# Editing a minibinder against an RloB family protein

Target, an RloB family protein from Lactobacillaceae: MARVKKERPLKKLIAIFVEGPTEKEYFEQLKQQKNLGGATAVRIDTLSGSGDYVDKAEKQIKSSPLFRKRNVTQKVLVYDANHASEKVLQSLFEKARRKGYDVAFSNVSFEVWLLAHFQVMTDKVISEERLVKLLSNHLNEGYGKGNPNHIAKILKGLESAHINTVTINDISFQRQATSVGKIIEGLL

Starting binder, 65 residues: MSELEKAIQALKPGEMKLFEDEDGREFLAVRAKGSEEPIAVEVKSNNEYVEALEKYLLMLEEAEQ

Predicted structure:
């Protein structure tokens, strides 16, 4: 006979910062479908506007009672290579490391990780325009950035995405790569 | 009054606790300093938990000032 537990520890907090509606929707659905361990709570915030991406994330953390009053056990930045020059990217990674952020990075864009849900990915660079066309083919309609129905279909292939990115599951400014899968495995 | 309801009503001023009932339903409860009674909400998802937690943390912060 199992005993009823009345009191549980408050959940540990993970902060994920994203730049756009596609990444926002993806991680929101992942969070709900996977129930991220039951012992963790995940906050996903969109960072917009001008300025240093790491500084924006730090400002968001300081402005929220959720982050000020709780130990954040993991901080994640989701970022694409096509948003900046290599020199800017190197500076961002150095600052992120110093401030304790993990970076879920994709070259050329987050759609590399999304396409991996349908097919094997290699280190050959695919342009963002071509990534969108390939996604549209798999979805049998035009891929819509941030479209909840598209993200739901994509997430059915999450286990395949880990397999399909095994050779590019790292950070590269030069070749097609995505560290998103490695970061997701660490969240689960 | 259920054991869960008794536990919620026993919160001291300034306390926030997470409770689970026999059916596995989770409830976040808080009693702000200066409040005569605790409040609680069932949290059915990670989003609902985060939203309730932030709201209740703000209530505690405001009651401290």
């Amino acid at each position: 006979m199992a005993r009823v537990k009345k009191e549980r520890p408050l959940k540990k907090l993970i902060a994920i910062f994203v730049e756009g509606p596609t990444e926002k929707e993806y991680f929101e659905q992942l969070k709900q479908q996977k129930n991220l361990g039951g012992a963790t709570a995940v906050r996903i915030d969109t960072l917009s506007g001008s300025g240093d991406y790491v500084d924006k994330a730090e400002k968001q953390i300081k402005s929220s009672p959720l982050f000020r009053k709780r130990n954040v056990t993991q901080k994640v930045l989701v970022y694409d290579a096509n948003h900046a020059s290599e020199k800017v990217l190197q500076s961002l990674f150095e600052k992120a490391r110093r401030k304790g952020y993990d970076v879920a990075f994709s070259n050329v864009s987050f759609e590399v990780w999304l396409l991996a849900h349908f097919q094997v990915m290699t280190d050959k660079v695919i342009s963002e325009e071509r990534l969108v066309k390939l996604l549209s083919n798999h979805l049998n309609e035009g891929y819509g950035k941030g479209n909840p129905n598209h993200i739901a279909k994509i997430l059915k292939g999450l286990e395949s995405a880990h397999i399909n990115t095994v050779t590019i599951n790292d950070i590269s400014f030069q070749r097609q790569a995505t560290s998103v899968g490695k970061i997701i495995e660490g969240l689960l | 009054m259920s054991e869960l309801e008794k536990a919620i009503q026993a919160l001291k001023p300034g306390e926030m606790k997470l409770f689970e009932d026999e059916d596995g339903r989770e409830f976040l409860a808080v009693r702000a300093k200066g409040s005569e009674e605790p409040i609680a909400v069932e949290v059915k998802s990670n989003n609902e938990y985060v939203e309730a937690l932030e709201k209740y943390l703000l209530m505690l912060e405001e009651a401290e000032q």

The binder's first strand pairs with the target's backbone at K6 and R8. Its second helix lies across target A41, R43, P65 and L66, on a surface rich in lysine and arginine. All structures and outcomes here come from computation, not from measured affinities. Each variant is compared with the baseline, the best design so far.

## V to L at position 50

Binder V50, in the second helix, packs against target R43. The model says leucine strengthens the interface. L50 also reaches target A41 and L66, so its extra length probably fills space that valine leaves open. This variant becomes the baseline.

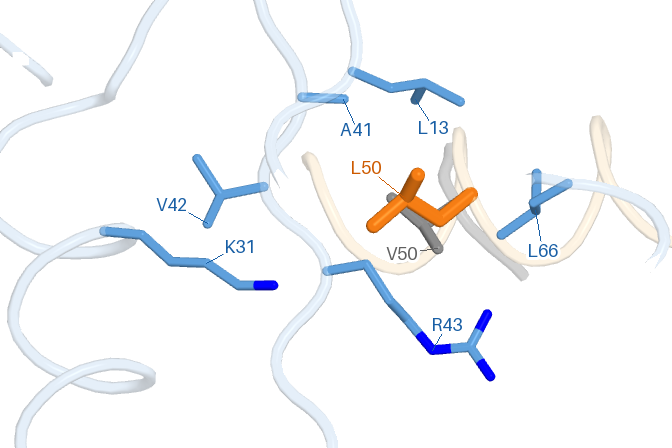
V to L at position 50 near target A41, R43 and L66, with the old side chain gray, the new one orange and target residues blue. Each close-up shows one of several predicted models, with close polar atoms joined by dashes; some don't hold up in repeat predictions, and the text doesn't count them.

## N to D at position 46

Binder N46, early in the second helix, hydrogen-bonds to the backbone of target T40 and V42. Introduce aspartate and what you get is no real shift in predicted binding. D46 gains a salt bridge to target K31 but loses the T40 bond, perhaps an even trade. The baseline stays.

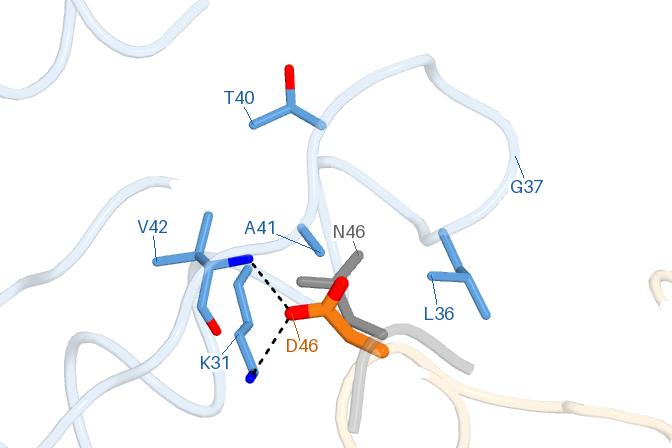
N to D at position 46, with target K31, T40 and V42.

## M to I at position 16, N to D at 46, E to D at 51, L to E at 57

Binder M16, in the first strand, grazes target L10. In the second helix, N46 bonds to the target's backbone, E51 has no steady partner, and L57 packs against target L66 and K69. With these edits, the target is predicted to find the binder a tighter partner.

I16 remains peripheral, while D46, D51 and E57 form salt bridges with target K31, R43 and R70, respectively. Matching the basic surface plausibly helps, though no single edit can take the credit. All four enter the baseline.

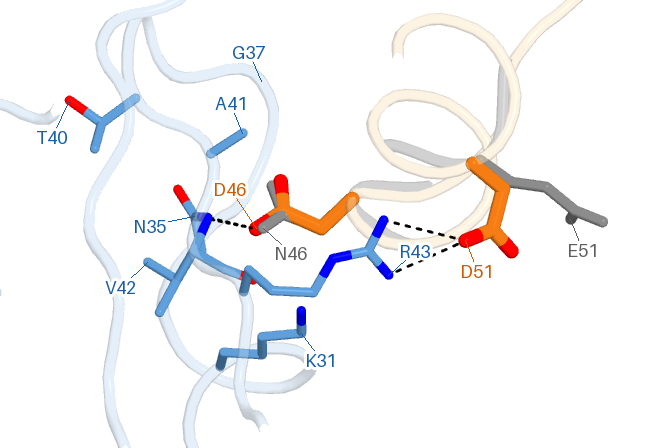
N to D at position 46 and E to D at 51, with target K31, N35 and R43.

## L to I at position 18, D to L at 46, E to R at 54

Binder L18 pairs with the backbone of target R8, while D46 and E54 form salt bridges with target K31 and R43. After these edits, the modeled binder holds on far more loosely than the baseline does. No reliable pose emerges, but replacing acids that face positive charges is a plausible cause. The edits are dropped.

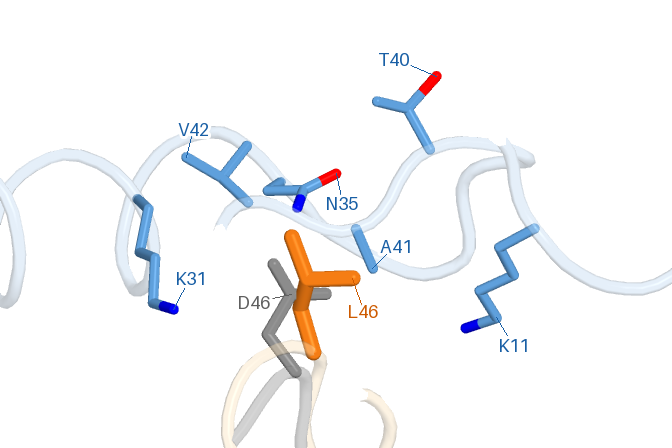
D to L at position 46, overlaid on the baseline's pose near target K31 and V42.

## Q to M at position 9, K to R at 44, S to D at 45

Binder Q9, in the first helix, and the loop residues K44 and S45 make no lasting target contact. This variant's predicted engagement with the target fades. The new side chains find no partners either, but binder D46 loses its links to target K31 and N35, suggesting an indirect effect. The baseline stays.

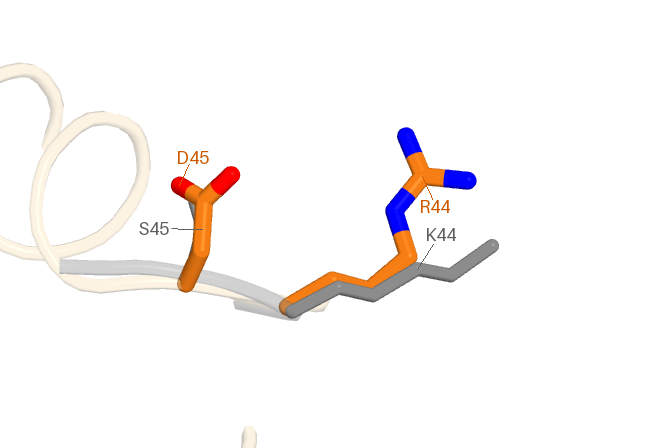
K to R at position 44 and S to D at 45, with no target residue close enough to draw.

## I to V at position 16, E to K at 26, E to Q at 61

Binder I16 brushes target L10 and R70. E26, in the second strand, forms salt bridges with target R8 and K11, and E61, late in the second helix, with target R68. As modeled, these edits appear to impair binding severely. Those bridges vanish and K26 sits near the like-charged target K11, so poorer charge matching is the likely reason. None is kept.

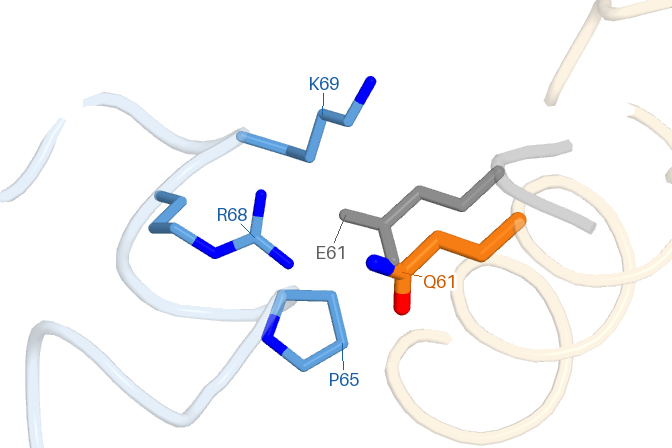
E to Q at position 61, with target P65, R68 and K69.

## I to Q at position 39

Binder I39, in the third strand, has no steady target contact. The model says glutamine leaves the interface essentially intact. Q39 also stays clear of the target, which probably explains the tolerance. The baseline is unchanged.

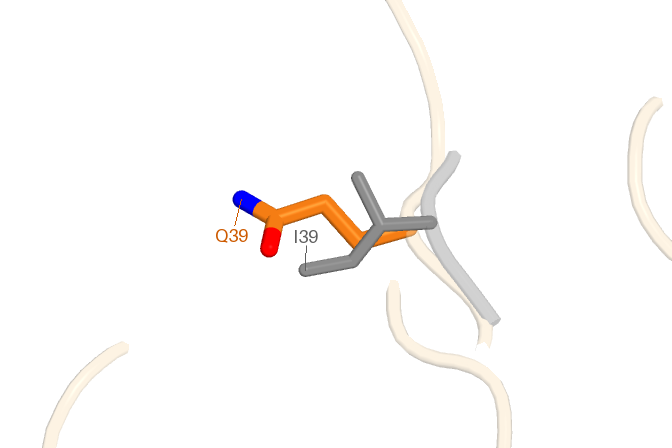
I to Q at position 39, with no target residue within drawing range.

## E to R at position 37

Binder E37 lies in a loop without a target partner. Introduce arginine and predicted binding hardly shifts. R37 makes no steady contact either, so reversing a charge seems harmless here. The edit is not retained.

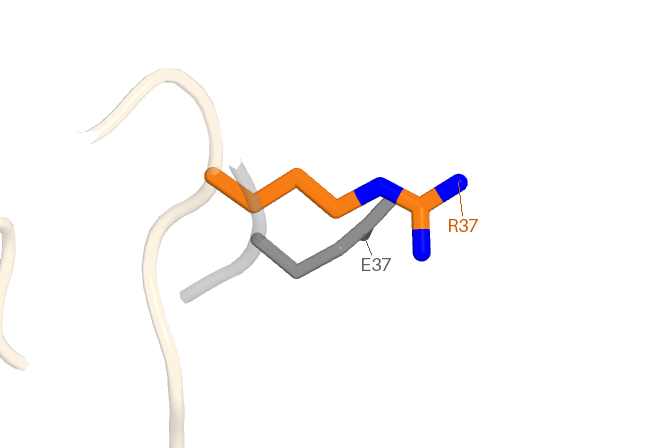
E to R at position 37, with no target residue near enough to show.

## K to I at position 17, E to V at 26, L to A at 53

Binder K17 forms a salt bridge with target E7, E26 pairs with target R8 and K11, and L53, in the second helix, packs against target L66. With these edits, the target is expected to find the binder a much looser partner. The model cannot place it confidently. Lost charge pairs and reduced packing could both contribute, and the baseline stays.

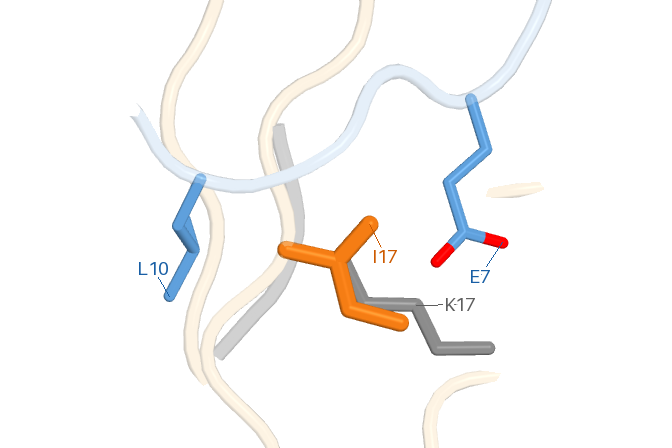
K to I at position 17, overlaid on the baseline's pose near target E7 and L10.

## E to K at position 54

Binder E54 forms a salt bridge with target R43 and packs against P65 and L66. After the edit, the binder is predicted to hold on more loosely than the baseline does. K54 keeps the packing but puts a positive charge beside target R43. Repulsion is the likely cost, consistent with the earlier variant carrying arginine here. E54 stays.

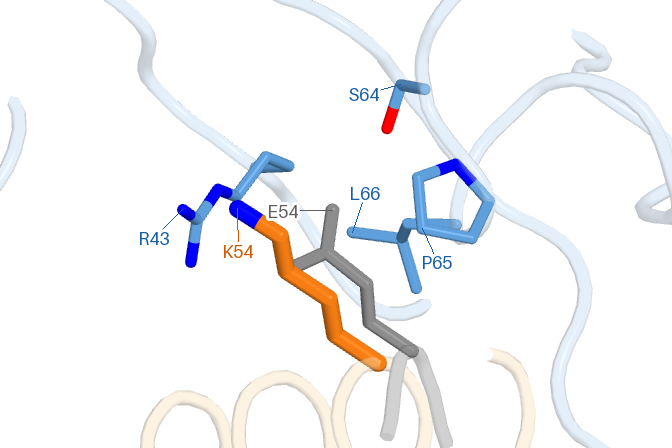
E to K at position 54, with target R43, P65 and L66.

## S to D at position 45

Binder S45, just before the second helix, has no regular target contact. This variant's engagement likely remains steady, according to the model. D45 finds no partner, so the earlier decline involving it probably required the edits at 9 or 44. The baseline stays.

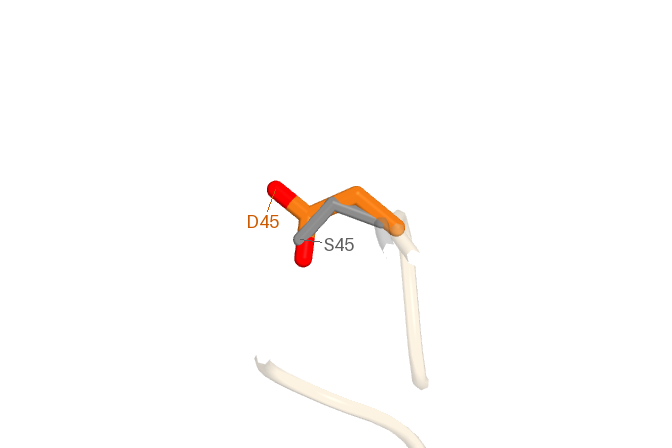
S to D at position 45, with no target residue close enough to appear.

## E to K at position 26, D to N at 51, L to I at 53

Binder E26 pairs with target R8 and K11, D51 with target R43, and L53 rests on target L66. In the model, this combination appears to impair binding greatly, leaving no trustworthy pose. Every variant replacing E26 has fared much worse, which suggests its charge matters, although each carries other edits. These are discarded.

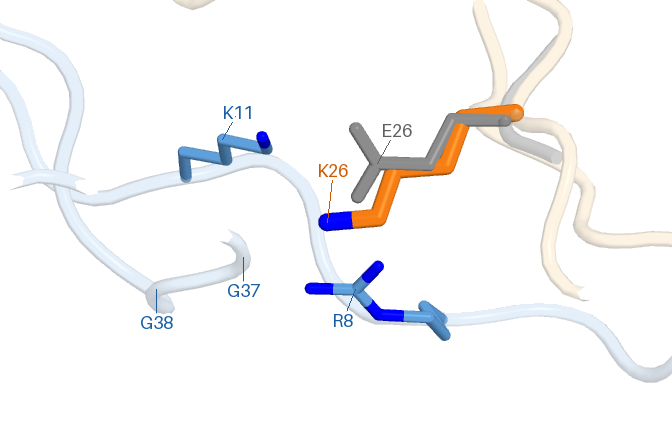
E to K at position 26, overlaid on the baseline's pose near target R8 and K11.

## I to Q at position 16

Binder I16 only skims target L10 and R70. The model says glutamine weakens the interface. Q16 still grazes L10, while binder L50 and E57 lose packing against target V42 and K69. A nonpolar residue may seat this edge better, but such light contacts do not settle the cause. I16 stays.

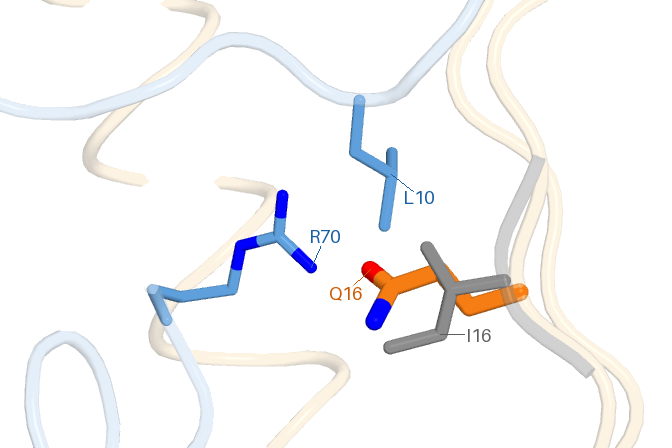
I to Q at position 16, with target L10 and R70.

## F to R at position 19, E to N at 22, E to P at 61

Binder F19, in the first strand, packs against target E7. The loop residue E22 touches target A2 and R3, and E61 pairs with target R68. Introduce these edits and what you get is a decline in predicted binding.

R19 adds a salt bridge to target E7, but N22 makes only glancing contact and P61 loses the R68 bridge. Those losses, or proline's distortion of the helix, may outweigh the gain. The baseline stays.

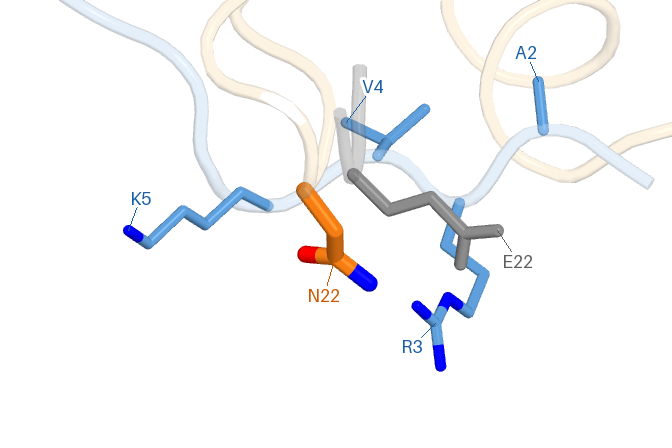
E to N at position 22, with target A2, R3 and K5.

## F to E at position 19

Binder F19 rests on target E7, between the strand-pairing binder residues L18 and E20. With glutamate here, the target is predicted to find the binder a far looser partner. E19 makes no steady contact, and the flanking backbone bonds to target R8 and K6 disappear. Repulsion from target E7 may unzip the strands; arginine here preserved their pairing. F19 stays.

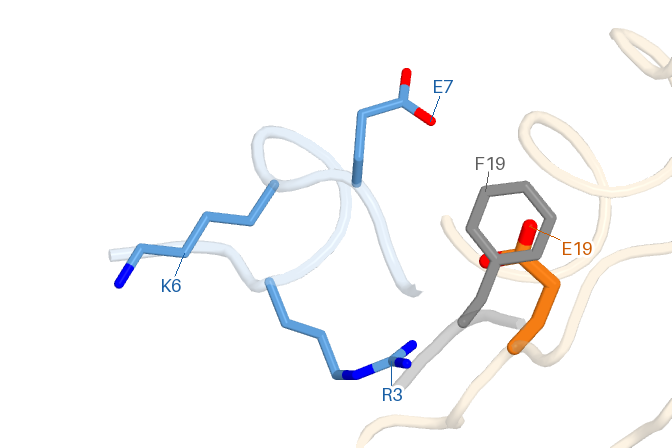
F to E at position 19, with target K6 and E7.

## K to Q at position 6, L to V at 11, L to M at 53

Binder K6, in the first helix, and L11, in a loop, have no steady target contacts, while L53 packs against target L66. After these edits, the modeled binder holds on more tightly than the baseline does.

Q6 and V11 remain out of contact, but M53 reaches target L10 as well as L66. Methionine's flexible reach is a plausible explanation, though no variant isolates it. All three edits are kept.

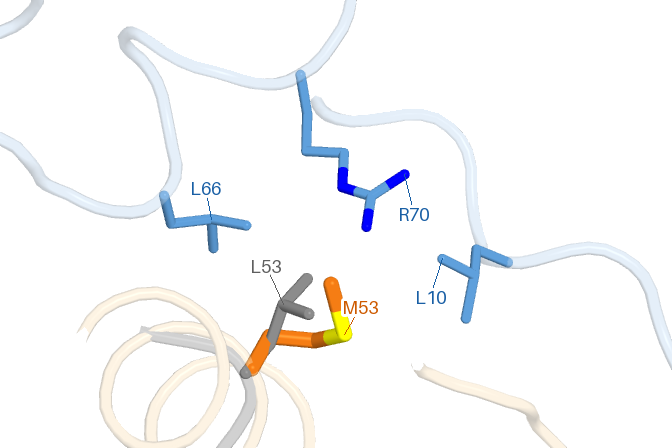
L to M at position 53, with target L10, L66 and R70.

## What this target wants from a binder

The last variant is the best overall, with a confidently modeled interface predicted to be far better than the starting one. It carries Q6, V11, I16, D46, L50, D51, M53 and E57 in place of the original residues.

Final binder: MSELEQAIQAVKPGEIKLFEDEDGREFLAVRAKGSEEPIAVEVKSDNEYLDAMEKYELMLEEAEQ

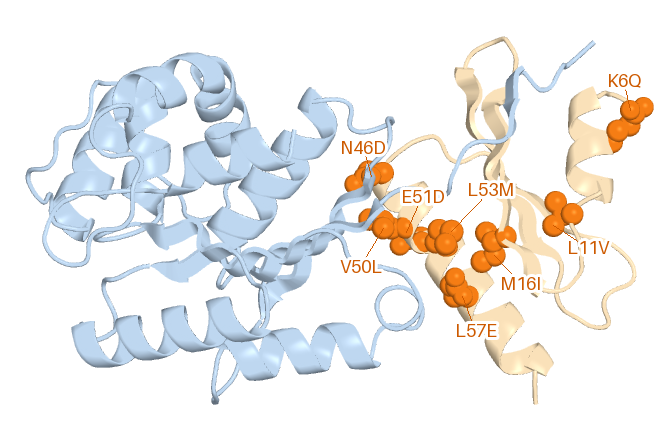
The final complex, with the target pale blue, the binder pale orange and side chains that differ from the start as orange spheres.

The predictions favor an intact strand pairing, with binder L18 and E20 bonded to the backbone of target R8 and K6, and binder K17 and F19 against target E7. Along the second helix, they favor long nonpolar side chains: leucine at 50 against target A41 and R43, and possibly methionine at 53 against target L10 and L66. Binder N47 and Y49 supply hydrogen bonds throughout this part of the site.

Around that core, the predictions favor acids facing basic residues: binder E26 with target R8 and K11, E54 with R43, E57 with R70, and E61 with R68. Of these, only position 54 is tested alone. Position 46 accepts asparagine or aspartate, and the salt bridge from binder D51 does not persist in the final model.

The predictions argue against an acid at binder position 19, glutamine at 16, and positive charge at 54 and probably 26.